# Side-chain replacements in a minibinder against GreA

The target was GreA, a bacterial transcription elongation factor, here from Fibrobacterota.

Target sequence: MKHMISKEGFEKFKAEWEQLKYVERPAMINQVQAAAAEGDRSENAAYTYGRMRVREIDRRLRELDRILDGAQIIETKPTEDGSIRFGARVRLLDKRTKREKQYSIVGEKEIDPLQGRISLKSPIGTALVGKKQGETVQVEAPRGTITYEILEVRYE

Its site combined an arginine-rich helix (R55, R59, R62), a basic patch (R99, K101), a largely nonpolar surface (Y103, P113, L114, I118, I124) and a loop carrying A141, P142 and R143. The binder was an 85-residue design that met it with two helices.

Starting binder: EEEEEEEEEEEEEELIKLKIQYIILKSLFAIISILLRILIRKLAEEGGDEETKRKEKKVEDLNDKLEDLQMQVLYYYEEKLKEFQ

Computed backbone of the complex, before any changes:
Amino acid sequence: MKHMISKEGFEKFKAEWEQLKYVERPAMINQVQAAAAEGDRSENAAYTYGRMRVREIDRRLRELDRILDGAQIIETKPTEDGSIRFGARVRLLDKRTKREKQYSIVGEKEIDPLQGRISLKSPIGTALVGKKQGETVQVEAPRGTITYEILEVRYE
Amino acid sequence: EEEEEEEEEEEEEELIKLKIQYIILKSLFAIISILLRILIRKLAEEGGDEETKRKEKKVEDLNDKLEDLQMQVLYYYEEKLKEFQ
């Protein structure tokens, strides 16, 4: 299934794939082979750890393959009308608490709630799509509806 | 064929881990949210000196951040779980 991703996000996943595939995996394979050749105590601990690490690398490589194969790279450009879409950085005012919040609209595979990275399909993203600076939106949250005013929309 | 079965079994194990993490996080968010509401209520009852009001404001800030994280983190896990379907 295809998913939107920034060019930078795609290159980040591709670099991780290349590092694991061509650097870390071969190095760990060599380490496993060296442990197998040494002796009883060293071979048991280092060999077991190395094999577990190779399995972890292979699992991550499979995940990265799915991410890279299903990626639809979207170039982010400011809209002519200033509306929010993929790639926007948005500053919001919570009208009840008077607190400001900032979110970046990223791809589904790039979501990071702790860093304010959300997708267009997320609760906040869905409410923001197509809106402009100065508009208000309502978002359903666990404790009820939150009303945000859009203070700023940027693209970078 | 054997690698395909091992891969499929590993993906099922990952799905189970994600489901467990999701359930645990939902429970933790609910518990912490209740505790914060109780604390806010107790601070409001203790009176109106400025130190107590500052503490109440800080707890309300934390509660607001928790609600935002709850909304976004649970969405993140729900979307990750869809990837296994």

Every structure, gain, loss and neutral effect described here was computed rather than measured. Each trial was compared with the parent sequence, the best design up to that point.

## Trial 1: E11N and Y75M

The E11N/Y75M variant was predicted to bind worse than the parent sequence. It could not be placed reliably on the target. Binder E11 had made no lasting contact, whereas Y75 had rested against target K121, S122 and P123. Losing that ring was the likelier cause, though neither replacement was tested alone.

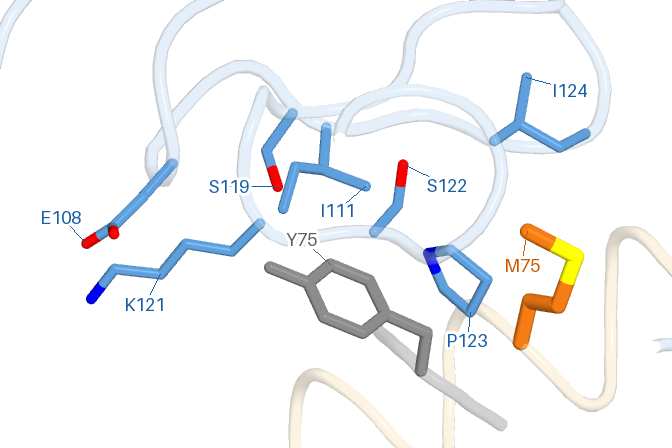
Y75M near target K121, S122 and P123, with the old side chain gray, the new one orange and target residues blue. Throughout, dashed lines are the polar contacts of just the one model drawn; the text goes by what most predictions agree on, which may be fewer bonds.

## Trial 2: S33T

With S33T, predicted binding held steady. Neither serine nor threonine at this first-helix position engaged the target consistently, so the extra methyl group apparently had little to act on. The binder kept S33.

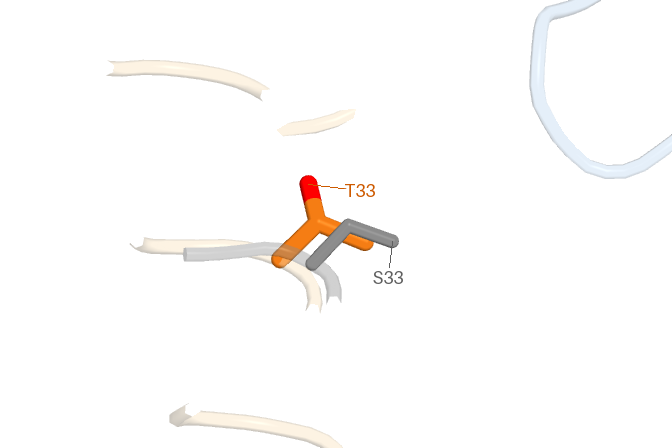
S33T, with no target residue near enough to be drawn.

## Trial 3: E67D and Y75Q

Modeling suggested that E67D with Y75Q cost the binder affinity. No dependable pose emerged. Binder E67 had lain along target A141 to R143, hydrogen-bonding to the R143 backbone. Aspartate shortened that reach while glutamine removed the ring at 75, and either might have mattered.

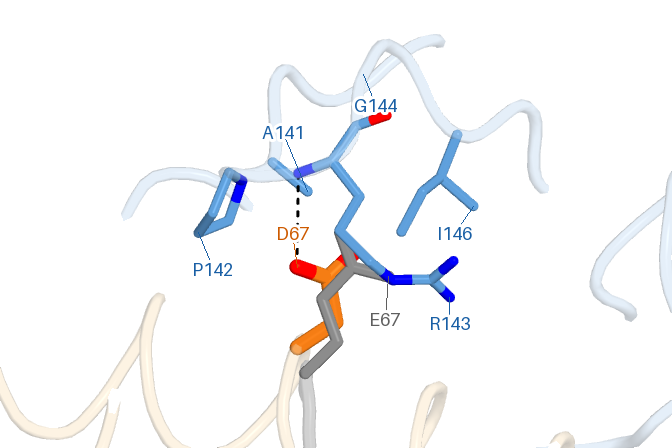
E67D beside target A141, P142 and R143.

## Trial 4: E7I and Q72L

The computed effect of E7I with Q72L was positive for binding. Binder I7 still touched target R62 but gave up the salt bridge. On the second helix, L72 kept the glutamine's contacts with target P113 and I118 and traded I124 for Y103. A hydrocarbon side chain plausibly suited these nonpolar neighbors better than an amide, although its contribution was not isolated. Both replacements were carried forward.

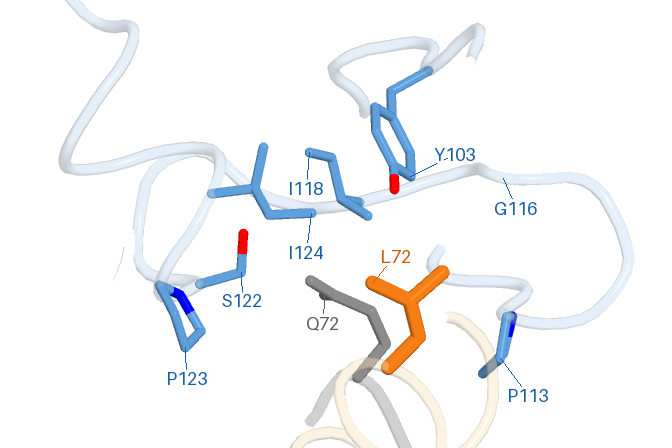
Q72L among target Y103, P113, I118 and I124.

## Trial 5: N63H and D68S

N63H and D68S made the binder bind worse in the model. Binder H63 preserved the hydrogen bond to target R143 and added close contact with it. S68 hydrogen-bonded to target K101 but lost the aspartate's hydrogen bond and packing with Y103, a possible reason for the decline. Neither replacement was kept.

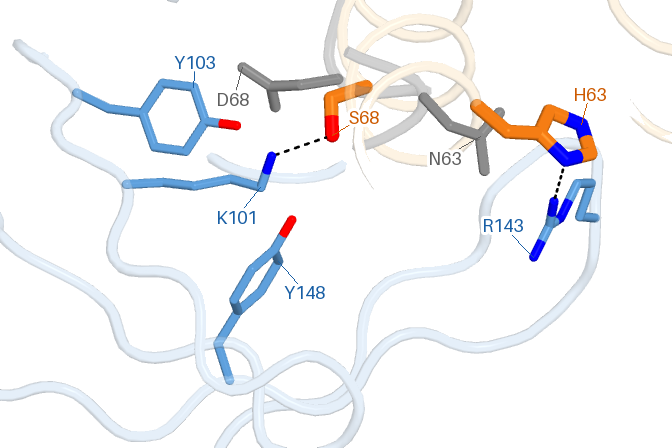
D68S and N63H with target K101, Y103 and R143.

## Trial 6: M71V and L72K

M71V with L72K was predicted to destabilize the complex severely. The model found no trustworthy arrangement. Binder M71 had covered target I124, A141 and P142, which a short valine might not reach. Lysine at 72 would have brought a charge against target Y103, P113 and I118, probably a costly place to bury one.

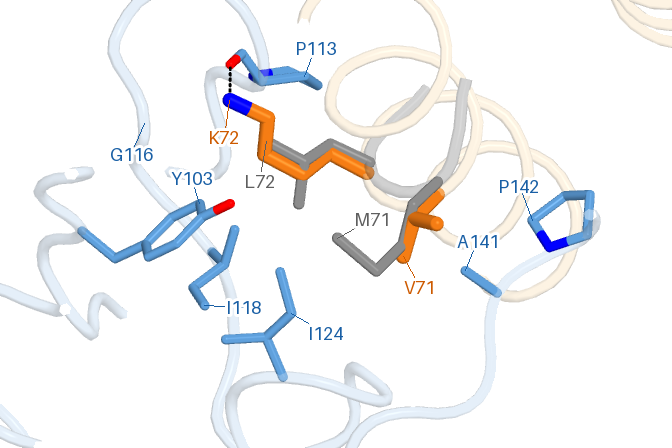
M71V and L72K near target Y103, P113, I118, I124, A141 and P142.

## Trial 7: V73Y

The V73Y variant was a better predicted binder than the parent sequence. Both residues touched target P113, but an aromatic ring offers proline a broader face, which may explain the gain. Elsewhere, binder L74 reached target P142 and E79 hydrogen-bonded to target S119, while E14 lost target R59. Y73 joined the parent sequence.

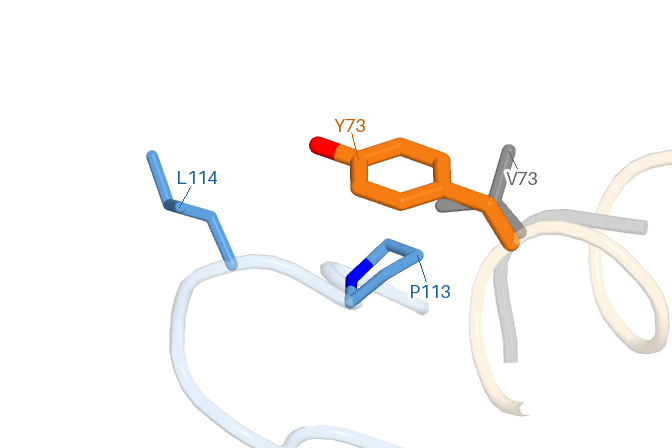
V73Y beside target P113 and L114.

## Trial 8: E67A and E79V

With E67A and E79V, predicted binding improved. Binder A67 stayed against target R143 without the former salt bridge. V79 only grazed target E108 and I111 and lost the hydrogen bond to S119, but it removed a negative charge from beside E108. That relief may have helped, as may new salt bridges from binder E10 and E13 to target R55. Both replacements were retained.

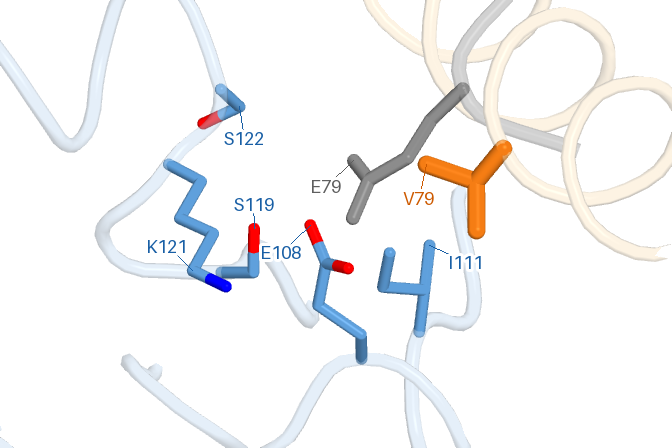
E79V near target E108, I111 and S119.

## Trial 9: D61A and M71H

Modeling suggested that the binder retained its affinity upon D61A and M71H. Binder A61 lost the salt bridge to target R99. H71 kept the contacts with target A141 and P142, reached I124 and hydrogen-bonded to the E140 backbone, while binder Q70 let go of the same loop. These changes may have offset each other, and the parent sequence stood.

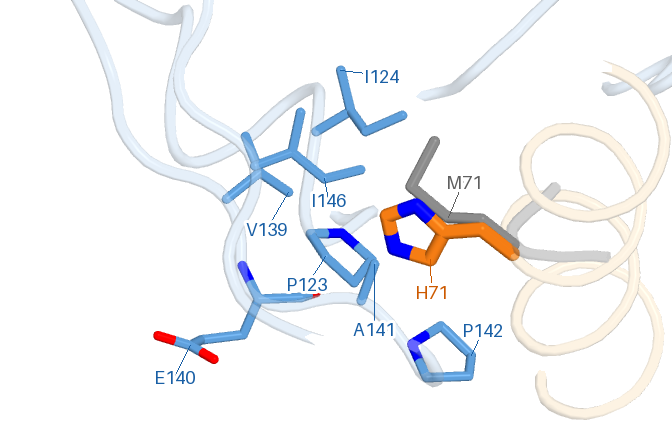
M71H among target I124, E140, A141 and P142.

## Trial 10: E83D

The computed effect of E83D was flat for binding. The shorter acid near the binder's end still paired with target K109. It no longer sat close to the like-charged target E63, but this brought no evident benefit, and E83 stayed.

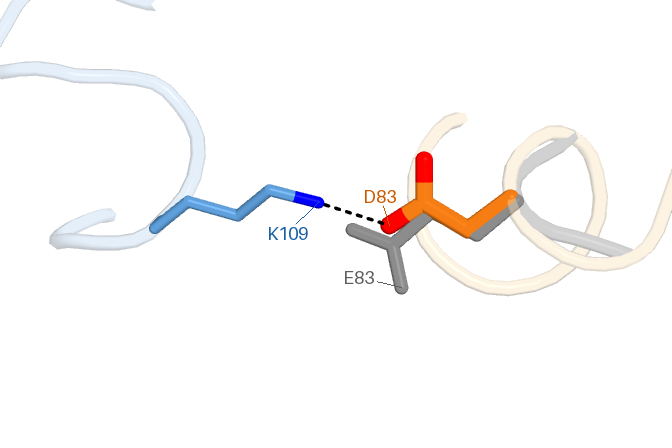
E83D beside target K109.

## Trial 11: V59A and D61A

V59A and D61A made no appreciable difference to modeled binding. Binder position 59 had no persistent target contact with either side chain. A61 again gave up the salt bridge to target R99, suggesting that this pairing was dispensable. Neither replacement was adopted.

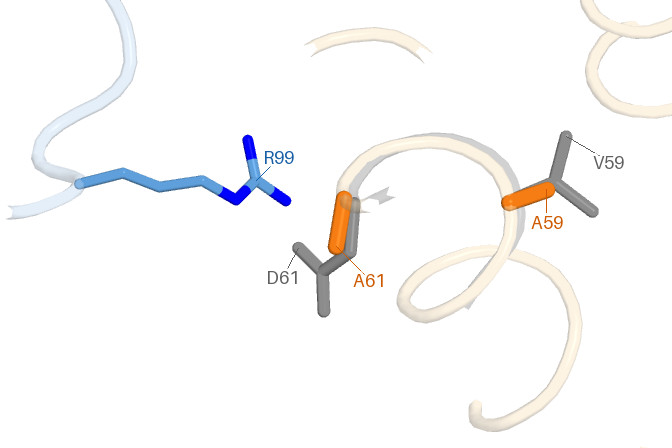
D61A and V59A, with target R99.

## Trial 12: A67E and L74P

A67E with L74P was predicted to stabilize the complex. The restored binder E67 formed salt bridges with target R143 and now also R96. P74 lost the leucine's contact with target P142, while binder E60 gained target R99 and K65 bonded to the target's L114 backbone. Proline usually disturbs a helix and may have shifted this one, but the contacts did not separate its effect from the glutamate's. Both were carried forward.

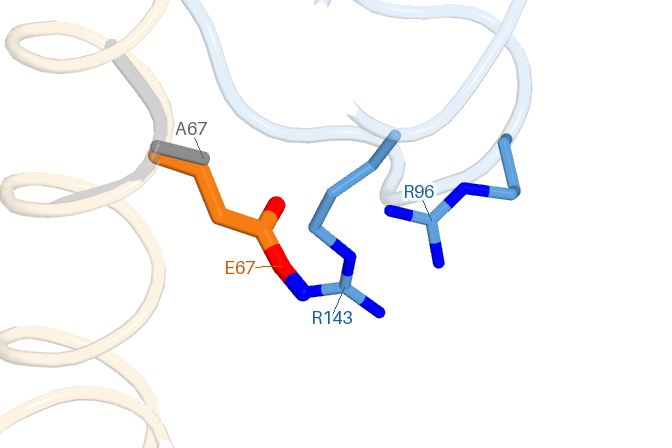
A67E with target R96 and R143.

## Trial 13: D64E and V79E

The D64E/V79E variant was expected to bind worse than the parent sequence. Binder E64 kept the salt bridge to target K101 and remained near the like-charged target D94. E79 put an acid back beside target E108, and binder Y75 lost its hydrogen bond to that residue. Repulsion there would fit trial 8, although both trials involved another replacement. This pair was dropped.

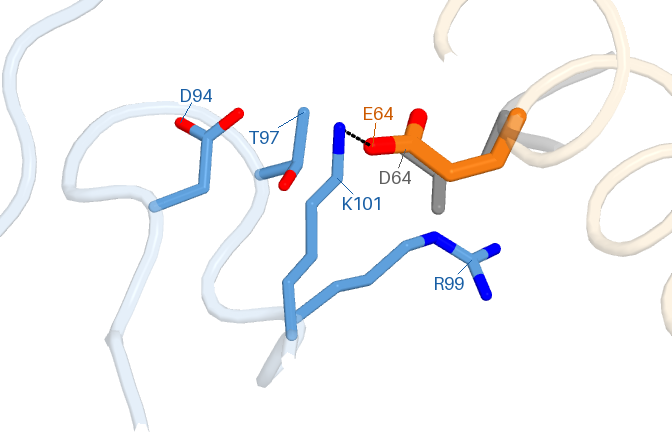
D64E among target D94, R99 and K101.

## Trial 14: L15R and K57D

With L15R and K57D, modeled binding was essentially unchanged. Binder position 15 stayed out of steady contact. D57 gained a salt bridge and a backbone hydrogen bond with target R99, perhaps redundant given the binder acids already around it. Neither replacement was kept.

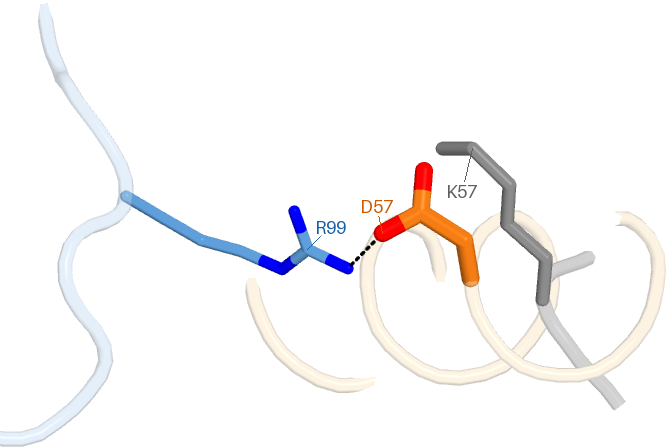
K57D beside target R99.

## Trial 15: D64E and L72A

Modeling suggested a large loss of affinity upon D64E and L72A. Binder E64 paired with both target R99 and K101. A72, however, touched only target P113, leaving Y103 and I118, and binder D68 also lost Y103. D64E had accompanied a smaller decline in trial 13, so the missing leucine bulk probably drove much of this one.

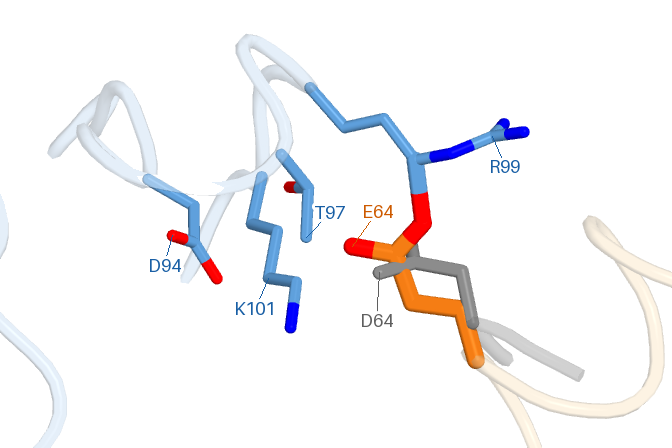
D64E near target D94, R99 and K101.

## Trial 16: E14Q and L62K

The computed effect of E14Q with L62K was neutral for binding. Binder Q14 still lay against target R59 without the salt bridge, and binder position 62 made no stable contact before or after. The charge at 14 therefore seemed inessential, and the parent sequence remained.

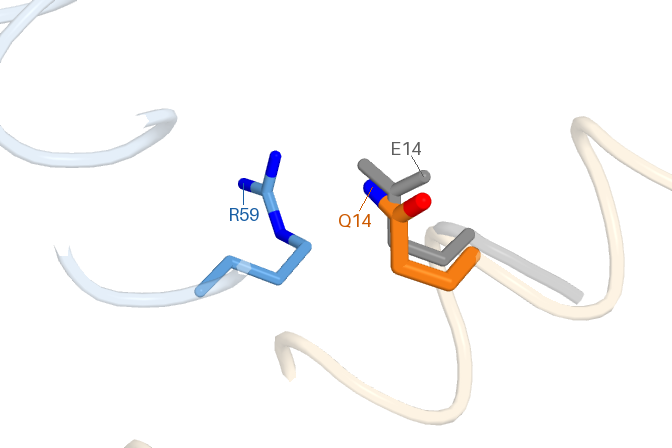
E14Q beside target R59.

## Trial 17: D61A

D61A alone left predicted binding about the same. The binder's alanine merely brushed target R99, whose salt bridge with D61 was gone. Neighboring binder acids may have been enough to complement that arginine. The replacement was not adopted.

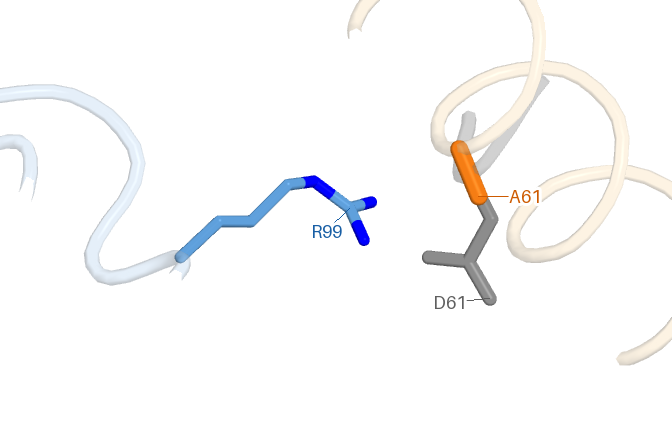
D61A beside target R99.

## The final design

The best design came from trial 12 and differed from the start by E7I, Q72L, V73Y, L74P and E79V. It was predicted to bind far better than the starting binder, with a confidently modeled interface.

Final binder: EEEEEEIEEEEEEELIKLKIQYIILKSLFAIISILLRILIRKLAEEGGDEETKRKEKKVEDLNDKLEDLQMLYPYYYEVKLKEFQ

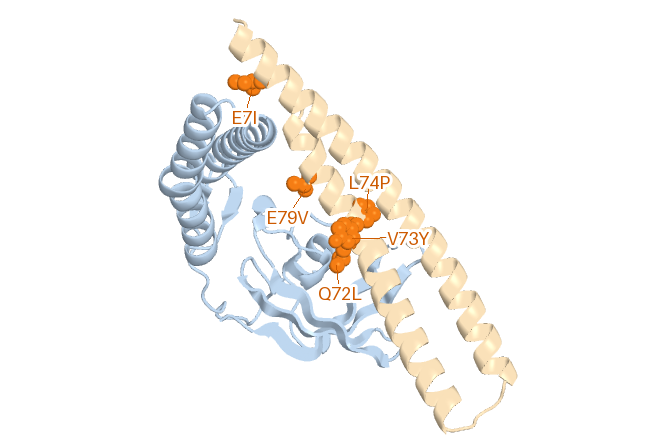
The final complex, with the target pale blue, the binder pale orange and side chains that differ from the start as orange spheres.

## What the target wanted

The predictions favored an interface carried by the binder's second helix. They preferred leucine at 72 against target Y103, P113 and I118, and tyrosine at 73 against P113, the only gain traced to a single replacement. They also supported keeping Y75 along target K121 to P123 and D68 against Y103, though that evidence came from paired replacements. Binder position 71 accepted methionine or histidine beside target A141.

Around this core, the predictions favored an uncharged residue at 79 near target E108 and, in combination with P74, glutamate at 67 facing target R96 and R143. Salt bridges from binder positions 14, 57 and 61 mattered little. The changes to avoid, each seen alongside another replacement, were above all lysine or alanine at 72, then loss of the ring at 75, serine at 68 and an acid at 79. Valine at 71, aspartate at 67 and glutamate at 64 also appeared only in variants predicted to bind worse.